# A nanobody against the sheet of a thioesterase domain protein

The binder covers a stretch of β-sheet and its adjoining loops on a thioesterase domain-containing protein, a surface that mixes charged and hydrophobic side chains. All structures and outcomes here are computed, and none has been checked by experiment.

Target sequence: MNAAQVQALIRMGLPMAEDIDFRVERLDERHALARIPFHGKLVRPGGTLSGPTIMALADAAMYAVILGRLGAVEMAVTSNLNINFLSKPRPEDLLAEASILKLGRRQVVCEVGVFSQSNEEDLVAHVTGTYALPL

Starting nanobody: QVQLQESGGGLVQAGGSLRLSCAASGSSISRYNIDWDRQAPGKQRELVATINRFGGIIYADSVKGRFTISRDNAKNTVYLQMNSLKPEDTAVYYCNAIRLESDDGEIDYWGQGTQVTVSS

Predicted complex (target, then binder):
């Protein structure tokens, strides 16, 4: 599946992805670059994006790379997600770069780096996660 | 635009070791996911190892425990340490830099390759 197909599938299947304006910018066999545009309604007091929103972006980015690599495995589900919040996001678009670390028969292990658009080397969050594949 | 130059290939006896280098210029290596791929005569190019810019590392099953990928951002270089070399490791080894966050339309950049030959 290409980036546009993956984006449409995720936004159609996950209302939260539609609500945050989730986008798939680029997609290859092992990587996905995802984005959420900056919106005032997503900002916590203090002018930054919330932790749950950052987690949602990272989880959707992992799902995007899995769909891009395997095709329409819509029954794939998050088995675990570990997130470390490393710095405050800037008041701008937030990006997530997801990578497949291991592709097994029953699970996929991924890594995600989350960063503000203008500051890609100062991670907002680092994520590892596993998706369970349908039998 | 990043430019990549591989080095460190050569002829080695089975059981020996080589260290390949992928030196980058024109951009910082820290901005890229870096792959080592190889291609033996008459075979398809295959992934050997990758190091993601956020720290994730992947090895092909055929090289796990024998090969180590590493990155030195200060030297703008990625390395592939190859130990316990086997004749089936004989191939041209390529460095590939991948960047997903860009509007320029280019996603990856390749070096020209370095030959590794392992004699029995």
């Amino acid at each position: 599946m290409n980036a546009a197909q993956v984006q449409a599938l995720i936004r159609m299947g996950l209302p939260m992805a539609e609500d945050i304006d989730f986008r798939v910018e680029r997609l290859d066999e092992r990587h996905a670059l995802a984005r959420i545009p900056f919106h005032g309604k997503l900002v916590r007091p203090g002018g930054t994006l919330s932790g749950p929103t950052i987690m949602a972006l990272a989880d959707a980015a992992m799902y995007a790379v899995i769909l891009g690599r395997l095709g329409a495995v819509e029954m794939a589900v998050t088995s675990n997600l570990n997130i470390n919040f490393l710095s405050k996001p800037r008041p701008e678009d937030l990006l997530a770069e997801a990578s497949i670390l291991k592709l097994g028969r029953r699970q996929v292990v991924c890594e995600v780096g989350v960063f503000s658009q203008s500051n890609e080397e100062d991670l907002v969050a680092h994520v590892t996660g596993t998706y369970a594949l349908p039998l | 635009q990043v430019q990549l130059q591989e080095s460190g290939g050569g002829l080695v006896q089975a059981g020996g070791s080589l260290r390949l280098s992928c030196a980058a210029s024109g951009s910082s290596i820290s901005r890229y996911n870096i792959d080592w791929d190889r291609q033996a005569p008459g075979k398809q190019r295959e992934l050997v190892a990758t190091i993601n810019r956020f720290g994730g590392i992947i090895y092909a099953d055929s090289v796990k425990g024998r090969f180590t990928i590493s990155r030195d951002n200060a030297k703008n270089t990625v390395y592939l340490q190859m130990n316990s070399l086997k004749p089936e490791d004989t191939a041209v080894y390529y460095c590939n830099a991948i960047r997903l966050e860009s509007d320029d339309g280019e996603i990856d950049y390749w070096g020209q390759g370095t030959q590794v030959t392992v004699s029995s």

Numbering runs sequentially along each chain, without an antibody numbering scheme. Mutations are always in the binder.

At the start, the binder's CDR1 reaches target Arg30, Glu97, Glu120 and Glu121. CDR2 lies across the strands, with Phe54 resting on target Glu97, Gly113, Phe115 and Leu123. CDR3 covers target His31 and Leu33 and pairs its Arg99 with target Glu120.

## The loops across the sheet

How is the F54N/L100R/E101I mutant predicted to bind compared with the running best, for now the starting design? Besides Phe54's contacts, binder Leu100 lies against target His31, Leu33 and Glu97, and binder Glu101 sits near the like-charged target Glu120.

It is predicted to bind more weakly, and no reliable pose emerges. Turning two hydrophobic contact residues polar is a plausible cause, but the three effects cannot be separated.

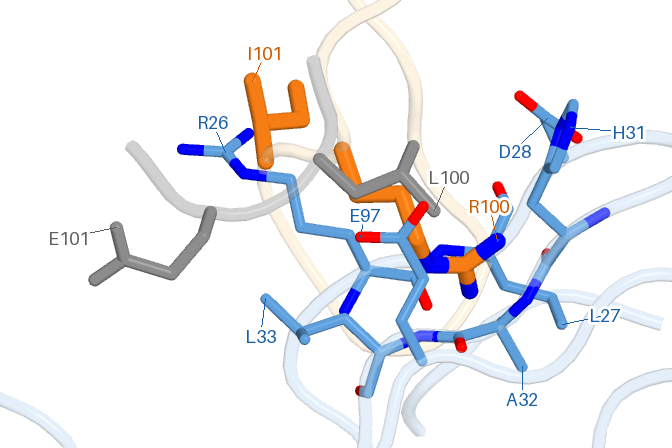
L100R and E101I, overlaid on the earlier pose near target His31, Leu33 and Glu97, with old side chains gray, new ones orange and target residues blue. Throughout, dashed lines are the polar contacts of just the one model drawn; the text follows the consensus of the predictions, so the two can differ.

Is N33T/G55R/D103Q likely to make the binder stickier? Binder Asn33 hydrogen-bonds to target Glu97, while Gly55 and Asp103 only graze target Glu111 and Arg26, respectively.

No, it is predicted to be less sticky, with an uncertain pose. Threonine may fall short of Glu97, or arginine may crowd CDR2, though neither is tested alone.

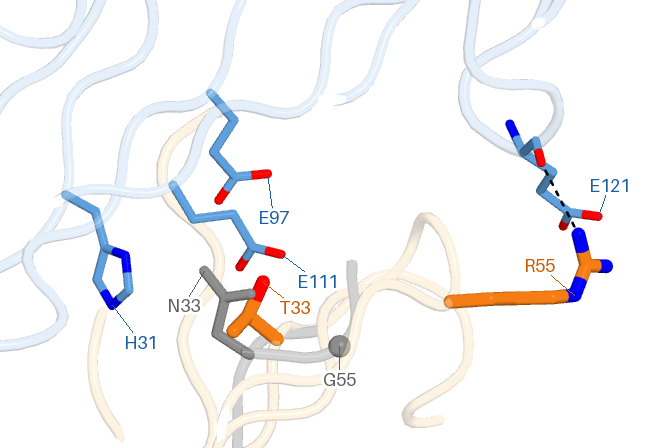
N33T and G55R with target His31, Glu97, Glu111 and Glu121.

Is D104G likely to hurt the interaction? Asp104, in CDR3, just brushes target Arg26.

Yes, the prediction is that it hurts, and the mutant has no dependable pose. So faint a contact does little to explain this, and the starting design stays.

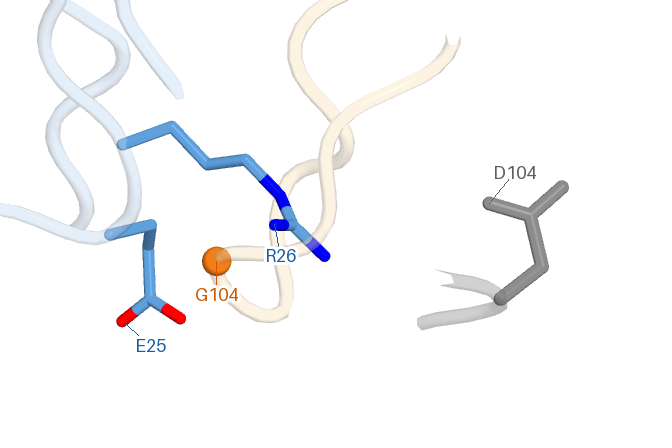
D104G, overlaid on the earlier pose beside target Glu25 and Arg26.

## Around target Asp28 and Glu97

Is I57L/I98F/E106R deleterious to binding? Ile57 in CDR2 skims target Leu101, while Ile98 and Glu106 in CDR3 have no lasting target contact.

No, it is predicted to be advantageous and becomes the running best. Binder Phe98 now rests on target His31, and Arg106 forms a salt bridge with target Asp28, despite the like-charged target Arg30 nearby. Leu57 touches as lightly as isoleucine did, and binder Ser30 loses a hydrogen bond to target Glu121. The new CDR3 contacts probably help, but the credit belongs to the set.

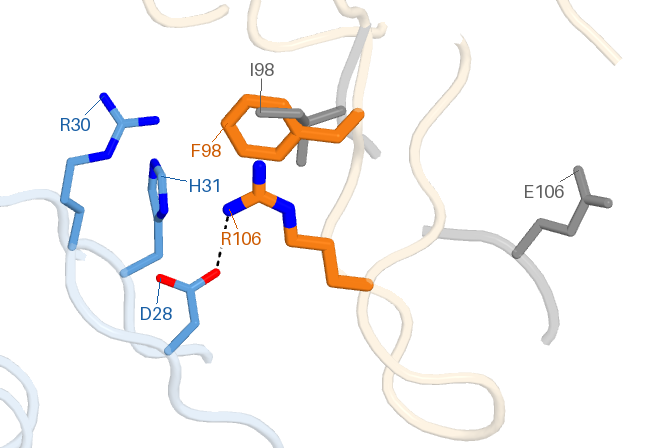
E106R and I98F with target Asp28, Arg30 and His31.

True or false: R106Y would outperform the running best? It replaces the arginine that pairs with target Asp28 and sits near target Arg30.

False: it is predicted to underperform by a wide margin, with no trustworthy pose. A neutral, rigid ring presumably cannot supply the charge and flexible reach that suit this loop.

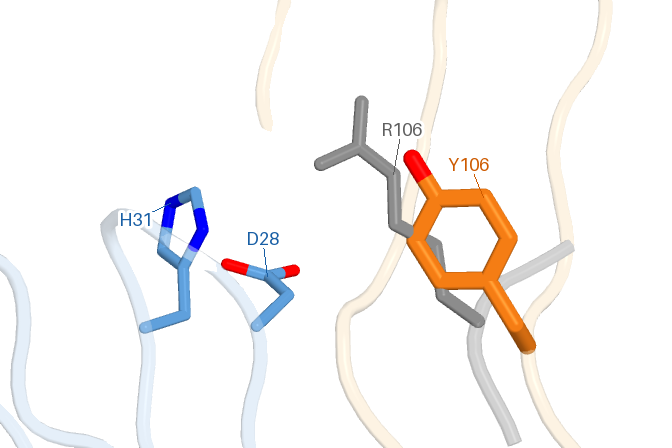
R106Y, overlaid on the earlier pose near target Asp28 and His31.

Would R53Y bind better or worse than the running best? Arg53, in CDR2, makes salt bridges with target Glu97 and Glu120.

Much worse, by prediction, and the pose is again uncertain. This acidic pocket appears to need a positive charge, which tyrosine lacks. Both arginines stay.

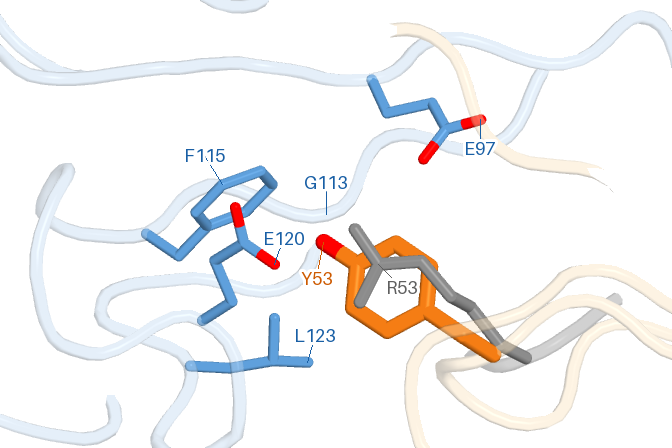
R53Y with target Glu97, Phe115, Glu120 and Leu123.

## The CDR3 tip and the interface rim

How is E101L predicted to bind compared with the running best? Binder Glu101 now hydrogen-bonds through its backbone to target Arg26.

It is predicted to bind more tightly and is carried forward. The new leucine only grazes target Leu33, while binder Arg53 gains a hydrogen bond to the backbone of target Glu120. Removing a negative charge near an acidic region may matter more than any packing. The earlier isoleucine here came with two other mutations, so it offers no clean comparison.

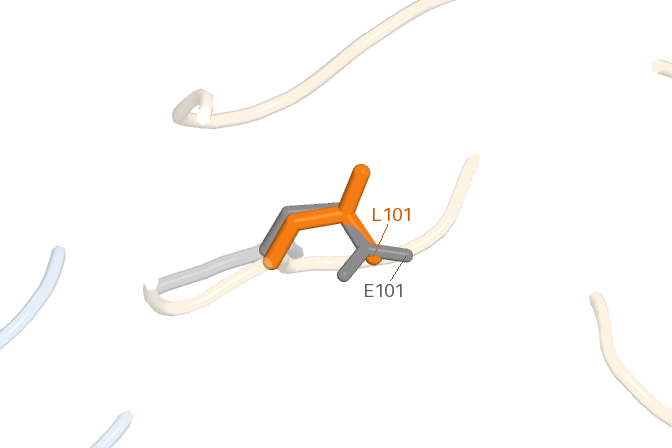
E101L, with no target residue close enough to be drawn.

Is S102Q likely to make the binder stickier? Binder Ser102 hydrogen-bonds to target Arg35 and, through its backbone, to target Arg26.

No, predicted binding is about unchanged, so serine stays. Glutamine keeps only a light touch on Arg26, which suggests those hydrogen bonds contribute little.

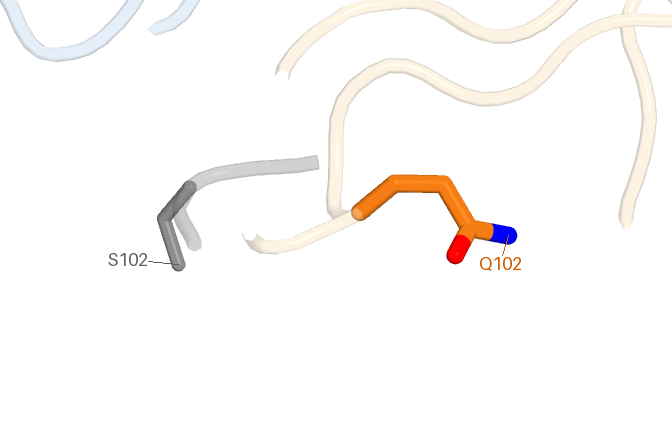
S102Q, with no target residue near enough to appear.

Is S30G likely to hurt the interaction? In the current model, Ser30 in CDR1 again hydrogen-bonds to target Glu121.

No, the modelled interaction stays about the same, and the mutation is not kept. Glycine makes no persistent contact, but water can probably replace such an exposed hydrogen bond at little cost.

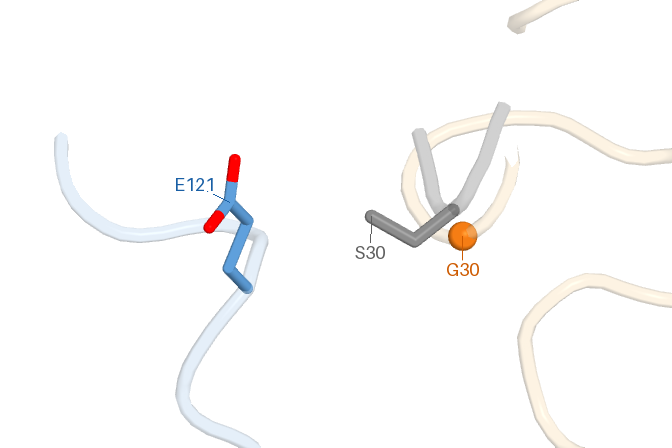
S30G beside target Glu121.

Is G55Y deleterious to binding? Gly55, in CDR2, lies at the fringe of target Glu111.

Yes, it is predicted to be deleterious. Tyrosine touches Glu111 just as faintly, so the contacts do not explain the loss. The turn may need glycine's backbone freedom, which would also fit the earlier mutant carrying arginine here.

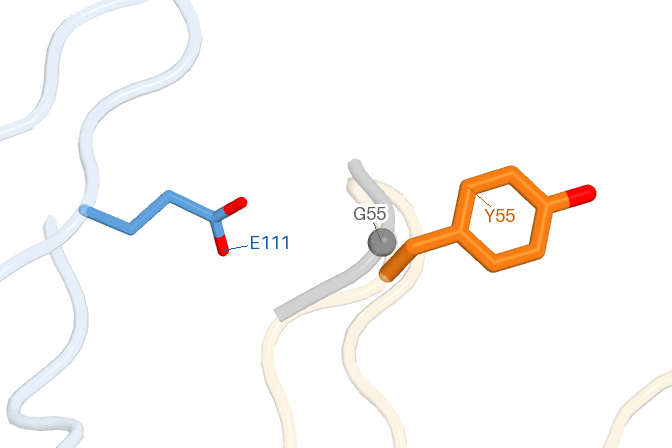
G55Y beside target Glu111.

True or false: D104G, applied to the present running best, would outperform it? Binder Asp104 now has no stable contact with the target.

True: it is predicted to outperform it by a wide margin and takes its place. The Gly104 backbone hydrogen-bonds to target Arg26, and the binder's Ser102 backbone gains a bond to target Arg35, although binder Arg106 now lies near the like-charged Arg26. Glycine may let the loop settle closer to the sheet. The same mutation was unfavorable in the starting design, so its value seems to depend on the changes made since.

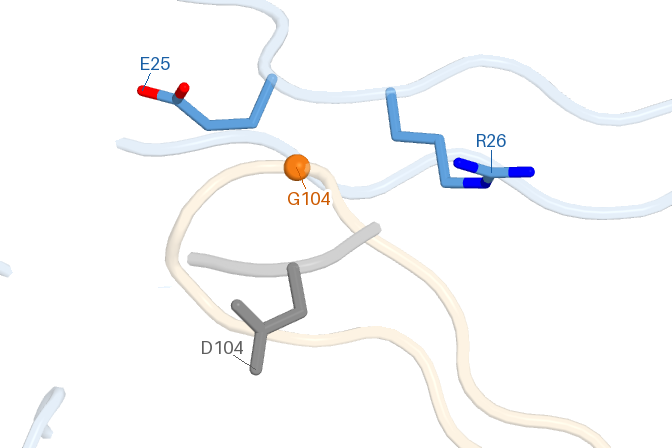
D104G with target Glu25 and Arg26.

Would G105E bind better or worse than the running best? Binder Gly105 makes only glancing contact with target Arg26.

Neither; the predictions are about the same, and glycine stays. Glutamate forms no salt bridge and merely brushes Arg26, perhaps because it points toward solvent.

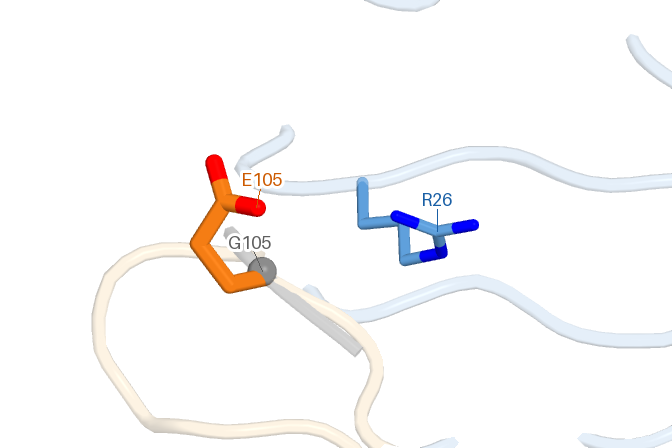
G105E beside target Arg26.

How is S102P predicted to bind compared with the running best? Binder Ser102 meets target Arg35 through a backbone hydrogen bond.

It is predicted to bind much as the running best does and is not adopted. Proline keeps that bond, presumably through its carbonyl, and rests against target Leu95 and Gln117. As with glutamine, the side chain seems to matter little.

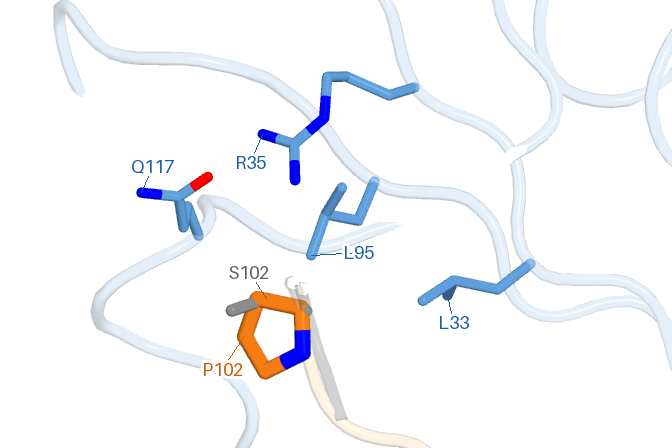
S102P with target Leu33, Arg35, Leu95 and Gln117.

## The patches around target Leu33 and Leu101

Is I58A/L100I likely to make the binder stickier? Ile58 in CDR2 lies on target Leu101, and Leu100 in CDR3 on target His31 and Glu97.

Yes, it is predicted to be stickier and becomes the running best. Ala58 still meets target Leu101, and binder Ile100 spreads across target Arg26, His31, Leu33 and Glu97. Isoleucine's branching may fit this patch better, though neither mutation is isolated. Binder Arg106 loses its salt bridge to target Asp28, so that pairing alone may not explain its advantage over tyrosine.

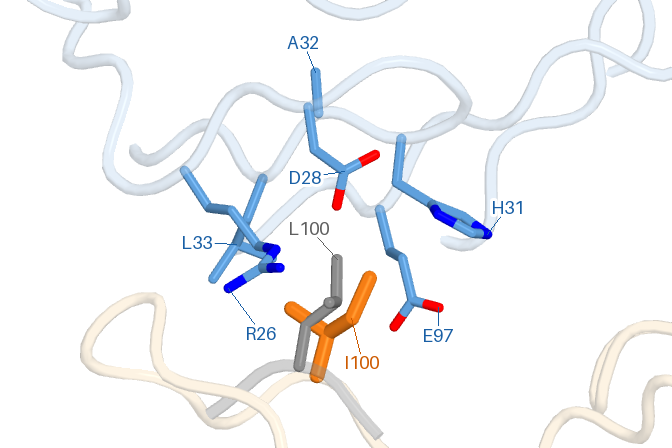
L100I with target Arg26, His31, Leu33 and Glu97.

Is N52T/A58S/F98L likely to hurt the interaction? Binder Asn52 hydrogen-bonds to target Ser99 and Glu111, Ala58 contacts target Leu101, and Phe98 leans on target His31.

No, the predicted interaction stays about the same, and the set is not kept. Thr52 retains only the Glu111 bond, Ser58 adds one to the backbone of target Leu101, and Leu98 still covers His31. Binder Arg106 regains target Asp28, while binder Ile100 leaves target Arg26. Small gains and losses may cancel.

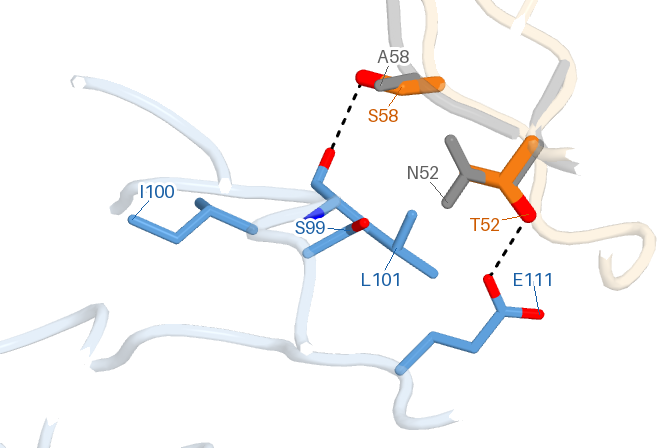
N52T and A58S with target Ser99, Ile100, Leu101 and Glu111.

## The edge near target Glu25 and Arg35

Is D103S deleterious to binding? Asp103, at the CDR3 tip, skims target Glu25.

No, it is predicted to be neutral, so aspartate stays. Serine is equally peripheral, and binder Thr50 loses a hydrogen bond to target Arg30. The charge here is probably too exposed to count.

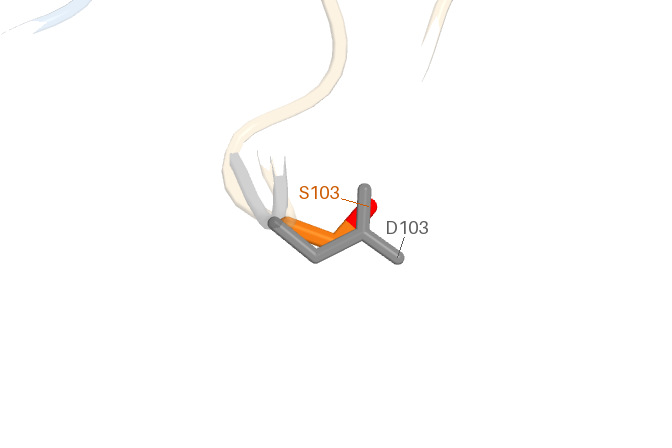
D103S, with no target residue within drawing range.

True or false: S102P would outperform the running best now that it carries I58A/L100I? The binder's Ser102 backbone still bonds to target Arg35.

False: the two are predicted to roughly tie, and serine stays. Proline preserves the bond and lies against target Leu95 and Glu120, and binder Arg106 recovers its salt bridge to target Asp28. Again, extra contacts at this edge seem to add little.

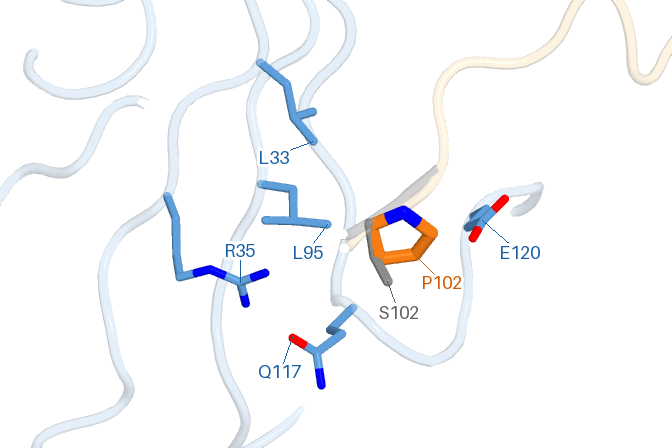
S102P with target Leu33, Arg35, Leu95, Gln117 and Glu120.

## What the target asks of a binder

The best design overall carries I57L/I58A/I98F/L100I/E101L/D104G/E106R. It is predicted to bind far better than the start, with a confidently modelled interface.

Final nanobody: QVQLQESGGGLVQAGGSLRLSCAASGSSISRYNIDWDRQAPGKQRELVATINRFGGLAYADSVKGRFTISRDNAKNTVYLQMNSLKPEDTAVYYCNAFRILSDGGRIDYWGQGTQVTVSS

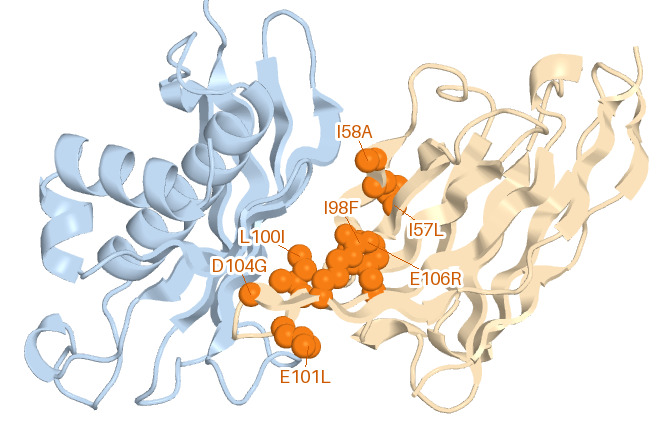
The whole final complex, with the target pale blue, the binder pale orange and the side chains that differ from the start as orange spheres.

The predictions favor arginine at binder position 53, facing target Glu97 and Glu120, and at 106, beside target Arg26, Asp28 and Arg30. They also favor hydrophobic cover for the sheet: Phe54 over target Phe115 and Leu123, Ile100 over His31 and Leu33, and phenylalanine or perhaps leucine at 98 against His31. A small residue at 58 suffices against target Leu101.

Polar contacts complete the modelled interface, though none of these is tested alone: binder Arg31 with target Glu121, Asn33 with Glu97, Asp35 and Thr50 with Arg30, Asn52 with Ser99 and Glu111, and Arg99 with Glu120.

In CDR3, the predictions prefer leucine to glutamate at 101 and, once the other changes are in place, glycine at 104. Binder positions 30, 102, 103 and 105 tolerate the substitutions tried without gaining from them. The models argue against tyrosine at 53 or 106, bulk at 55 and, less directly, polar replacements at 54 and 100.